# Fitting an antibody to 6-carboxytetrahydropterin synthase

This site on 6-carboxytetrahydropterin synthase from Algoriphagus poses a mixed chemical problem. Its helices set leucine and isoleucine beside lysine and aspartate, and its loops expose polar backbone. An antibody Fv has to cover the greasy parts without burying polar groups unpaired.

Target sequence: MISLTKKIEFEAAHRLSNYQGSCSEIHGHTYKLAATVGGMIDPDTDMILDFKTLKSILQLSVLDPLDHALILKENPENRRIFSAYTGKITWMQSEPTSERMIEWMAKKITALLPSTIELIELHLHETSGSFTTWKNIRG

Starting Fv: VH: QVQLVQSGAEVKKPGSSVKVSCKASGYTFTSYPINWVRQAPGQGLEWMGRVNPYNGETDYAEKFKKRVTITADKSTSTAYMELSSLRSEDTAVYYCARLDVGEEVIWYWGQGTLVTVSS VL: EIVLTQSPDFQSVTPKEKVTITCSANSAIYNLYWYQQKPDQSPKLWVHGISRLASGVPSRFSGSGSGTDFTLTINSLEAEDAATYYCHHLFENPQTFGGGTKVEIK

Co-folded model of the target and the binder:
């Protein structure tokens, strides 16, 4: 099976509100994402998908909403705590753990892919030494 | 509750400029680029460009690159499109629009601003 | 730049009959969107990902195609389907639209 991988980076911070109430520290990371897609080779172009299209998909789905964002769980407490914050916030329905962020990314990327192209795998690095993997297990 | 509210219709003379505003509400303005699309009477849609409201970065269609300036003001959650050296063929409805990528892909459109360029 | 050519420019079609709209690109593309626009309204996303219907779009609509040739089909035309339909390429600068196909009820 032939696949394509595109890597992107972005700066974002997140705050997990699950430990001791509202005083959790904000943590910033340089996130590195590798996105792998697959499909049938188009006989007219001899390509599955060109890399500039894949780059645009990742720009619209991931970079536009997340780059330089503070990523927070959507709930009344966080809305209240950050009500005066004027920076970029991206709200999630769950705590922005690496596992939930990669799921969020997979949904957004998949929404922009044509029906003939499949998202196969994502790798999300918060640090150089660790990463989360999402795999599409279709079947 | 995402809303994009545009400034009112304008009548302009050839050679002048127009600046259309697009006030955003119901979402975090800096998280999503604002696109500008126009439609001449009886004609199709034409993408003009976009701005990233977080950092001001722009992409313009080559056709408009020398005449268009698209900007965003974070403090008022307002995007602007300015088109200079107006010609009669620039008569069109100008739309701002924002892409939302969720479970589905959704475009939120402003109501449109008619700009008439008459000699 | 991707140029999208729609055909036909105009169709007047008897109710319940099939409508076929084509969109041809000047070079191969991998994704295409369709919009419906009624008079004095902004465009509405109708089909995304070549073949995925937007929420609320009736199942009588379908999208298909690959490479340079794409099709939007209305299997059995209803009165509310009278509109202008546009194809759109999102993922390359500049984004481009087809010229539109106006569909009327005969």
């Amino acid at each position: 099976m032939i696949s394509l991988t595109k890597k992107i980076e972005f700066e974002a911070a997140h705050r997990l509100s699950n430990y001791q109430g509202s005083c959790s520290e904000i943590h910033g990371h340089t996130y590195k994402l590798a996105a792998t897609v697959g499909g049938m080779i188009d006989p007219d172009t001899d390509m599955i998908l060109d890399f500039k299209t894949l780059k645009s998909i990742l720009q619209l789905s991931v970079l536009d909403p997340l780059d330089h964002a503070l990523i927070l769980k959507e709930n009344p407490e966080n809305r209240r705590i950050f009500s005066a914050y004027t920076g970029k916030i991206t709200w999630m329905q769950s705590e922005p753990t690496s596992e939930r962020m990669i799921e969020w990314m997979a949904k957004k990327i998949t929404a922009l892919l044509p029906s003939t192209i499949e998202l196969i795998e994502l790798h999300l690095h918060e640090t150089s030494g660790s990463f989360t993997t999402w795999k599409n297990i279709r079947g | 509750q995402v809303q994009l509210v545009q400034s009112g219709a304008e009548v302009k003379k050839p050679g002048s400029s127009v600046k259309v505003s697009c006030k955003a509400s119901g979402y975090t303005f800096t998280s999503y680029p604002i696109n500008w699309v126009r439609q001449a009477p009886g004609q199709g849609l034409e993408w003009m460009g976009r701005v990233n409201p977080y950092n001001g970065e722009t992409d313009y269609a080559e056709k408009f690159k020398k005449r268009v300036t698209i900007t965003a003001d974070k403090s008022t959650s307002t995007a602007y499109m300015e088109l200079s050296s107006l010609r009669s063929e620039d008569t069109a409805v100008y739309y701002c629009a924002r892409l939302d990528v969720g479970e589905e892909v959704i475009w939120y459109w402003g109501q449109g601003t008619l700009v008439t360029v008459s000699s | 730049e991707i140029v999208l050519t729609q055909s036909p420019d105009f169709q007047s079609v008897t109710p319940k009959e099939k409508v076929t709209i084509t969109c041809s690109a000047n070079s191969a593309i991998y994704n295409l969107y369709w919009y419906q626009q009624k008079p004095d309204q902004s465009p509405k996303l109708w089909v995304h990902g070549i073949s995925r219907l937007a929420s609320g779009v009736p199942s009588r609509f379908s999208g298909s195609g690959s490479g340079t040739d794409f099709t939007l089909t209305i299997n059995s035309l209803e009165a509310e389907d009278a509109a202008t339909y546009y194809c759109h390429h999102l993922f390359e600068n500049p984004q481009t639209f087809g010229g539109g196909t106006k569909v009327e009820i005969k």

Every structure and binding outcome here is computed from a model, and none is measured. Numbering runs sequentially along each chain. Antibody residues are marked heavy or light, and unmarked residues are the target's. Each round starts from the parent sequence, the best design so far.

## The helical face and its edges

Round 1. Our model suggests that heavy S31A, heavy E103N and light F91I together leave recognition about unchanged. Heavy A31 drops a hydrogen bond to the I89 backbone, and heavy N103 drops the K107 salt bridge. Light I91 keeps only I57 and L112 from the phenylalanine's patch, so a smaller hydrophobe seems tolerable. The parent sequence stays.

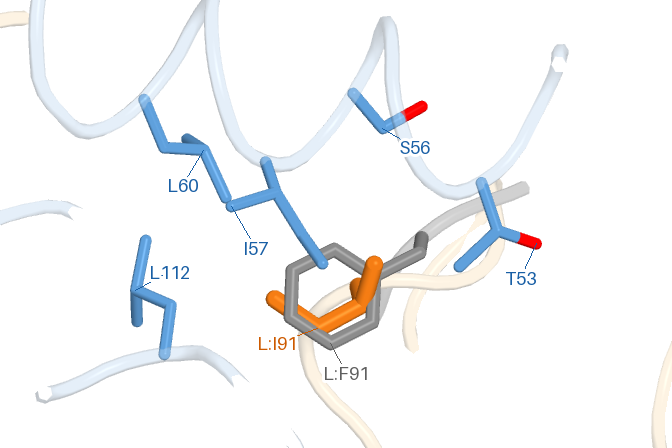
Light F91I beside T53, S56, I57, L60 and L112, with the old side chain gray, the new one orange and target residues blue. These views use one predicted model apiece and draw its polar contacts as dashes; the discussion ignores those that don't recur across predictions.

Round 2. The mutant with heavy Y54K, light Y33F and light S51K is predicted to bind far less avidly than the parent sequence. It has no reliable pose. Losing the heavy Y54 ring against H68 and K88 may contribute, as may losing the light S51 hydrogen bond to S115.

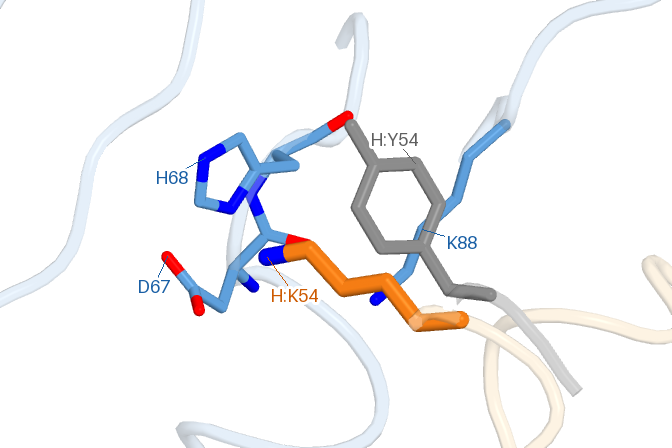
Heavy Y54K laid onto the parent's pose, near D67, H68 and K88.

Round 3. Heavy V101E with light N31L makes predicted binding much weaker. Heavy E101 still touches L112 but loses its packing and backbone hydrogen bond with K108, despite the opposite charges. Light L31 lies against I57 and P114 but cannot replace the asparagine's hydrogen bond to the L112 backbone.

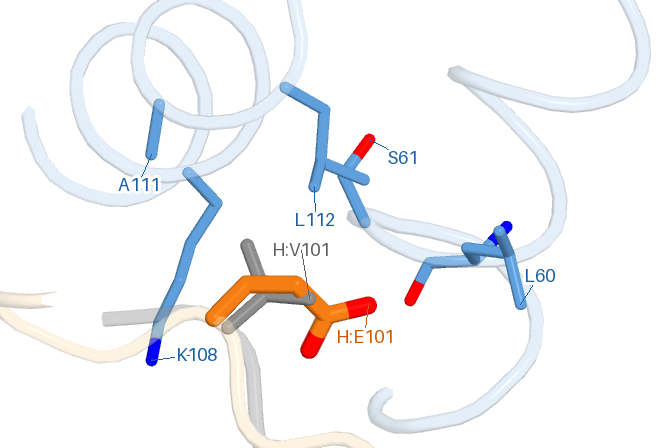
Heavy V101E among L60, K108, A111 and L112.

Round 4. Heavy Y54F, light Y33T and light R52D on the target: a large predicted impairment. The model cannot place this variant confidently. Light R52 had hydrogen-bonded to the backbone of A111 and L113, and aspartate lacks both its reach and its donor groups.

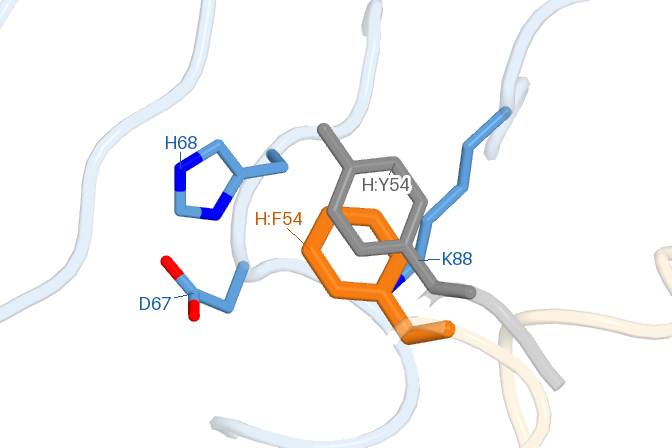
Heavy Y54F overlaid on the parent's pose, beside D67, H68 and K88.

## The target's loops and strand

Round 5. Annotation for heavy L99R with light Y30H: predicted to be strongly affinity-reducing. No dependable pose emerges. Arginine puts charge where heavy L99 meets L60, and histidine offers a smaller, more polar ring to T45, I48, L49 and D50. Either could be costly.

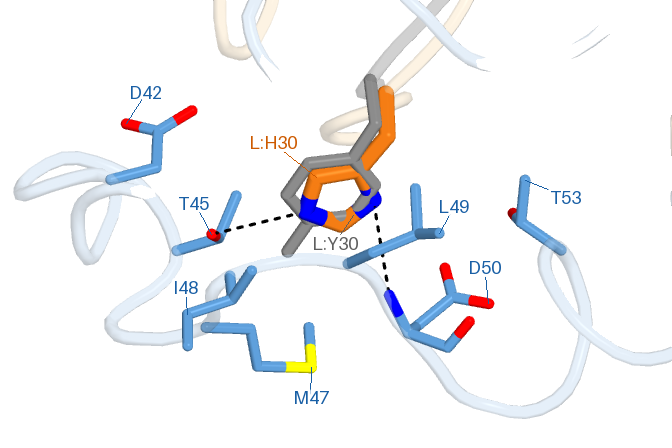
Light Y30H near T45, I48, L49 and D50.

Round 6. Our model suggests that heavy L99M with light G49Y hinders recognition. Heavy M99 keeps the L60 contact, while light Y49 adds packing and hydrogen bonds at A111 and L112. However, heavy V105 loses A111 and light Y30 loses T45, so the added bulk may shift the overall fit.

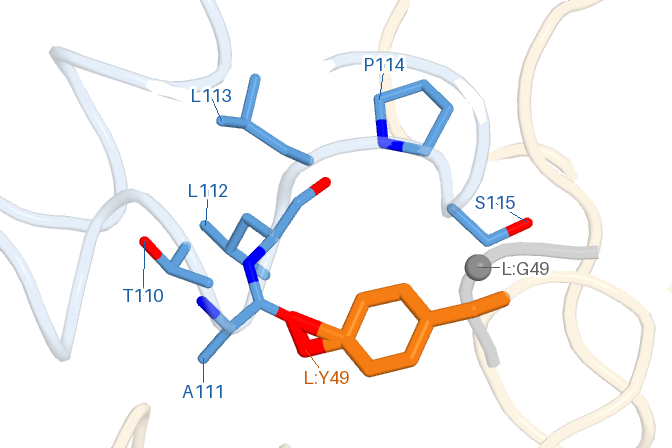
Light G49Y beside A111, L112, P114 and S115.

Round 7. The mutant with heavy T28N and light N31P is expected to bind far less avidly. Its placement is uncertain. In the parent, heavy T28 hydrogen-bonds to the I89 backbone and light N31 to the L112 backbone. Proline cannot donate such a bond and may also reshape its loop.

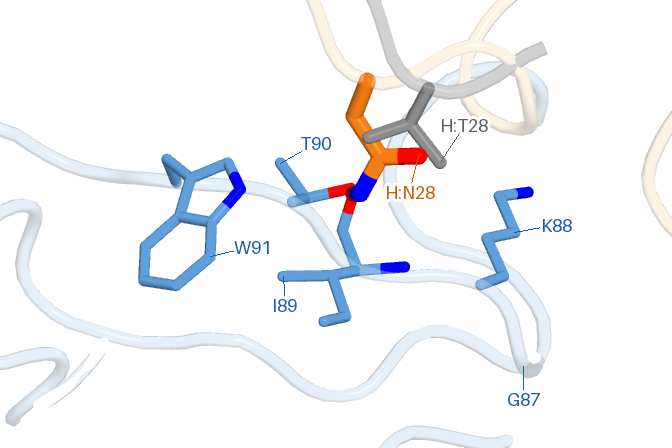
Heavy T28N near K88, I89 and T90.

Round 8. Heavy N52D, light I29V and light Y30F make predicted binding stronger. Without the hydroxyl, light F30 gives up the T45 hydrogen bond and trades I48 for M47 and T53, still touching T45, L49 and D50. A less polar ring may suit this patch, though no swap is isolated. Light V29 makes no steady contact. Heavy D52 sits near the like-charged D64, and heavy R50 loses its salt bridge there, apparently a bearable cost. All three swaps carry forward.

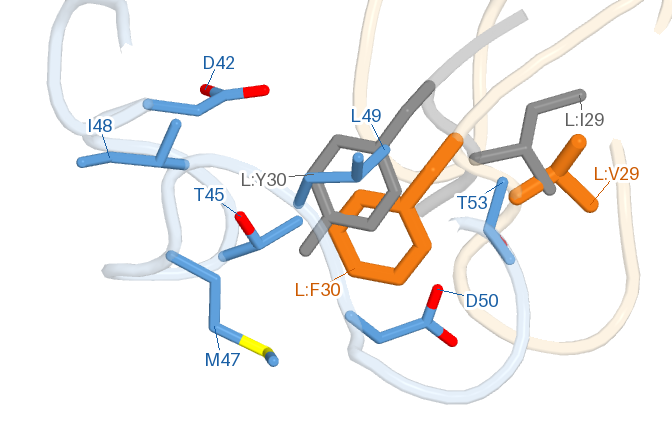
Light Y30F and light I29V, with T45, M47, L49, D50 and T53.

Round 9. Light F30G, light G49L and light R52Y on the target: a large modelled impairment. Light G30 forfeits the ring's packing, and light Y52 loses the arginine's hydrogen bonds to the L113 and P114 backbone. Light L49 reaches A111 and L112 but gives up the glycine's backbone bonds with S115.

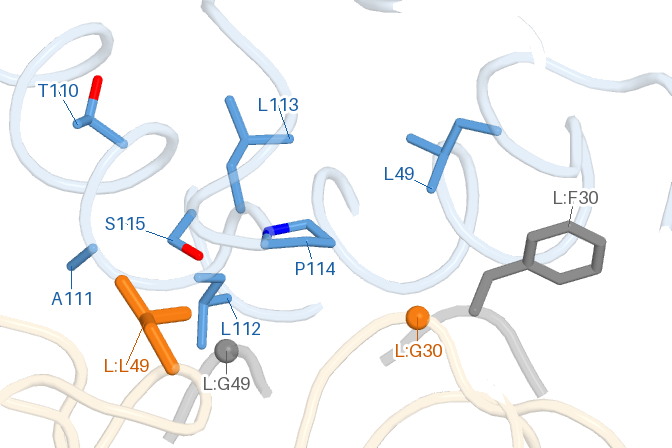
Light F30G and light G49L, with the target's L49, A111, L112 and S115.

## Around the CDR3 loops

Round 10. Annotation for light Y33G with light F91Y: sharply affinity-reducing in the model. There is no trustworthy pose to inspect. An added hydroxyl may fit poorly where light F91 meets I57 and L60. Light Y33 only grazes L112, but its ring may support neighbouring loops.

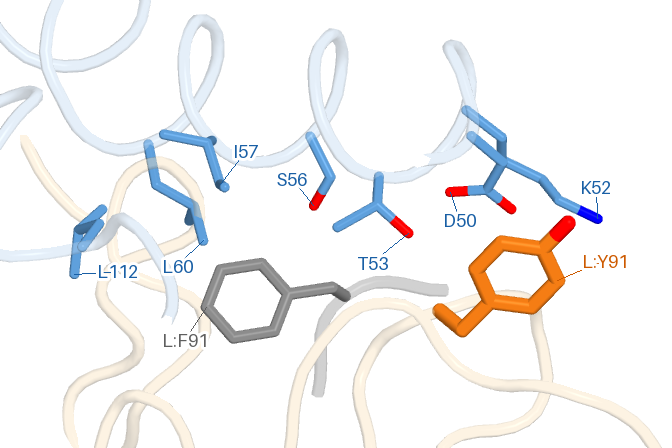
Light F91Y laid onto the parent's pose, among T53, S56, I57 and L60.

Round 11. Our model suggests that heavy V101L with light H48K greatly hinders recognition. Heavy L101 keeps the valine's contacts and adds S61, while light K48, in the framework, loses a faint touch on A111. Elsewhere, light F30 loses T53 and light I50 loses P114, but other contacts appear. These changes do not explain so large a drop.

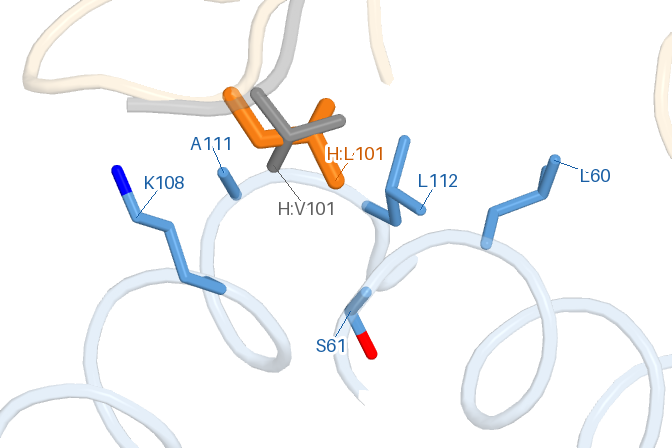
Heavy V101L among L60, S61, K108 and L112.

Round 12. The mutant with heavy W107I and light N93D is predicted to bind more avidly than the parent sequence. Neither position steadily touches the target before or after, so the effect is probably indirect. Heavy T28 gains packing against K88, and heavy D52 is no longer close to D64, although light E92 now approaches the like-charged D50. Both swaps carry forward.

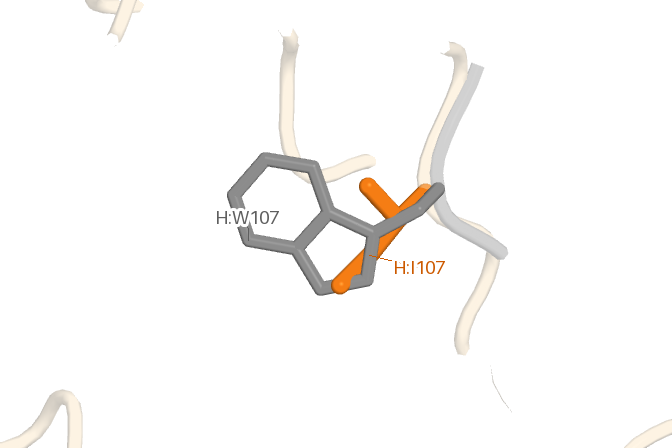
Heavy W107I, with no target residue close enough to draw.

Round 13. Light G49P with light L90F makes computed binding weaker. Light F90 gains L60, and light P49 rests against L113 and P114, but the glycine's backbone hydrogen bonds with S115 disappear. Proline's rigid ring and missing amide hydrogen could account for that loss.

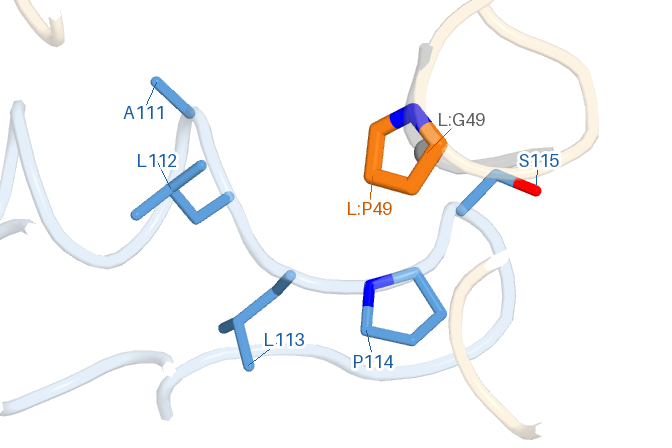
Light G49P beside L113, P114 and S115.

## CDR-H1 and the light-chain contacts

Round 14. Heavy S31Y with light S51H on the target: severe impairment expected. The model finds no convincing placement. Tyrosine may crowd the spot where heavy S31 skims P65 and K88, and histidine may fail to reproduce the light S51 bond to S115.

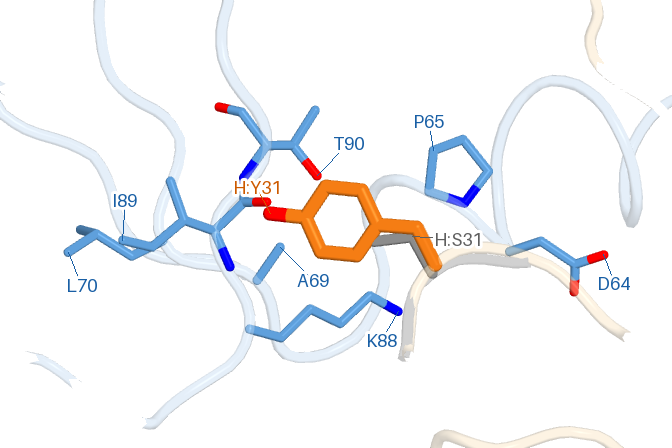
Heavy S31Y overlaid on the parent's pose, near D64, P65, K88 and T90.

Round 15. Annotation for heavy E103R with light F30R: predicted to be strongly affinity-reducing. The pose is unresolved. Heavy R103 would bring positive charge toward K107, and light R30 would put a charged group where a ring covers M47 and L49.

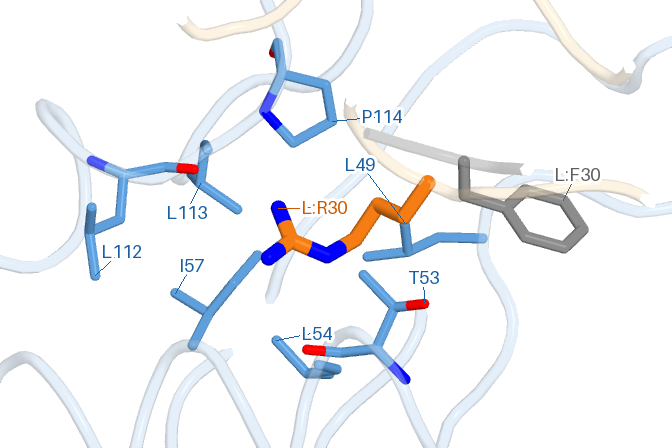
Light F30R laid onto the parent's pose, near L49, T53, I57 and P114.

Round 16. Our model suggests that heavy S31Q with light I50N greatly hinders recognition. Heavy Q31 gains packing with P65 and K88 and a hydrogen bond to T90. Light N50, however, only brushes P114, and light G67 loses its backbone bond to D42. Hydrophobic cover of P114 may matter more than the new contacts.

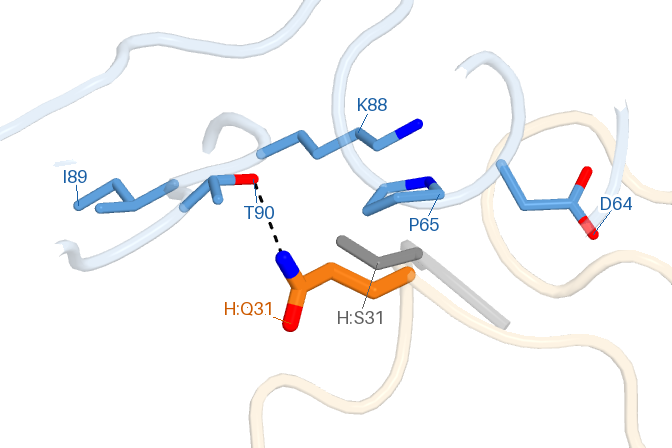
Heavy S31Q among P65, K88, I89 and T90.

Round 17. Heavy S31D, light R52N and light F91S make predicted binding much weaker. Light S91 hydrogen-bonds to T53 and S56 but abandons I57 and L60. The shorter light N52 loses the bonds to the L113 and P114 backbone. Heavy D31 touches K88, while heavy T28 loses its hold on K88 and I89.

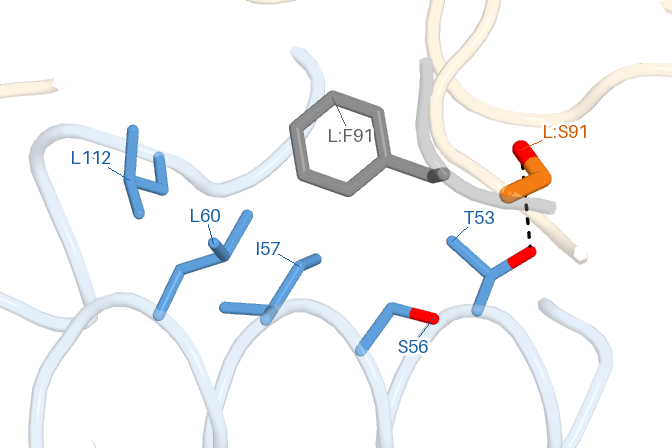
Light F91S beside T53, S56, I57 and L60.

## The whole interface

The best design comes from round 12 and is predicted to bind far better than the start. It carries heavy N52D, heavy W107I, light I29V, light Y30F and light N93D.

Final Fv: VH: QVQLVQSGAEVKKPGSSVKVSCKASGYTFTSYPINWVRQAPGQGLEWMGRVDPYNGETDYAEKFKKRVTITADKSTSTAYMELSSLRSEDTAVYYCARLDVGEEVIIYWGQGTLVTVSS VL: EIVLTQSPDFQSVTPKEKVTITCSANSAVFNLYWYQQKPDQSPKLWVHGISRLASGVPSRFSGSGSGTDFTLTINSLEAEDAATYYCHHLFEDPQTFGGGTKVEIK

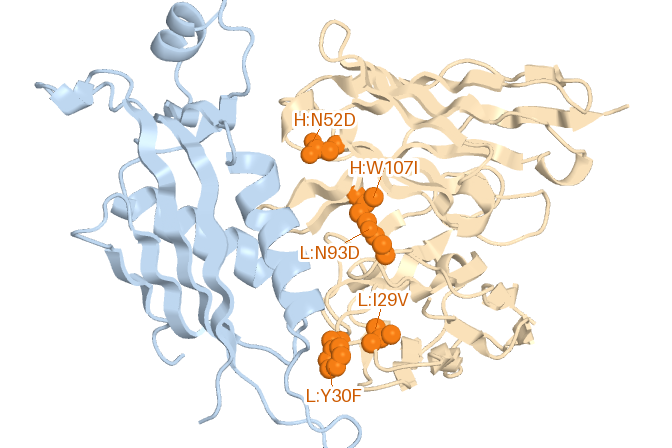
The final complex, with the target pale blue, the antibody pale orange and side chains that differ from the start as orange spheres.

Because every round combines swaps, preferences at single positions are inferences. The predictions favor a hydrophobic core: phenylalanine at light 30 against M47 and L49, phenylalanine or perhaps isoleucine at light 91 against I57, and aliphatic heavy L99, heavy V101 and heavy V105 across L60, K108, A111 and L112. Light I50 covers P114, and the heavy Y54 ring meets H68 and K88.

Around that core, they favor hydrogen bonds to exposed backbone, from heavy T28 to I89, light N31 to L112, and light R52 to L113 and P114. Small residues, light G49 and light S51, hold S115. The salt bridges to D64 and K107 appear dispensable.

The predictions disfavor combinations that put charge or small polar side chains into the core, add bulk at light 49 or heavy 31, or replace light R52, even when new contacts appear.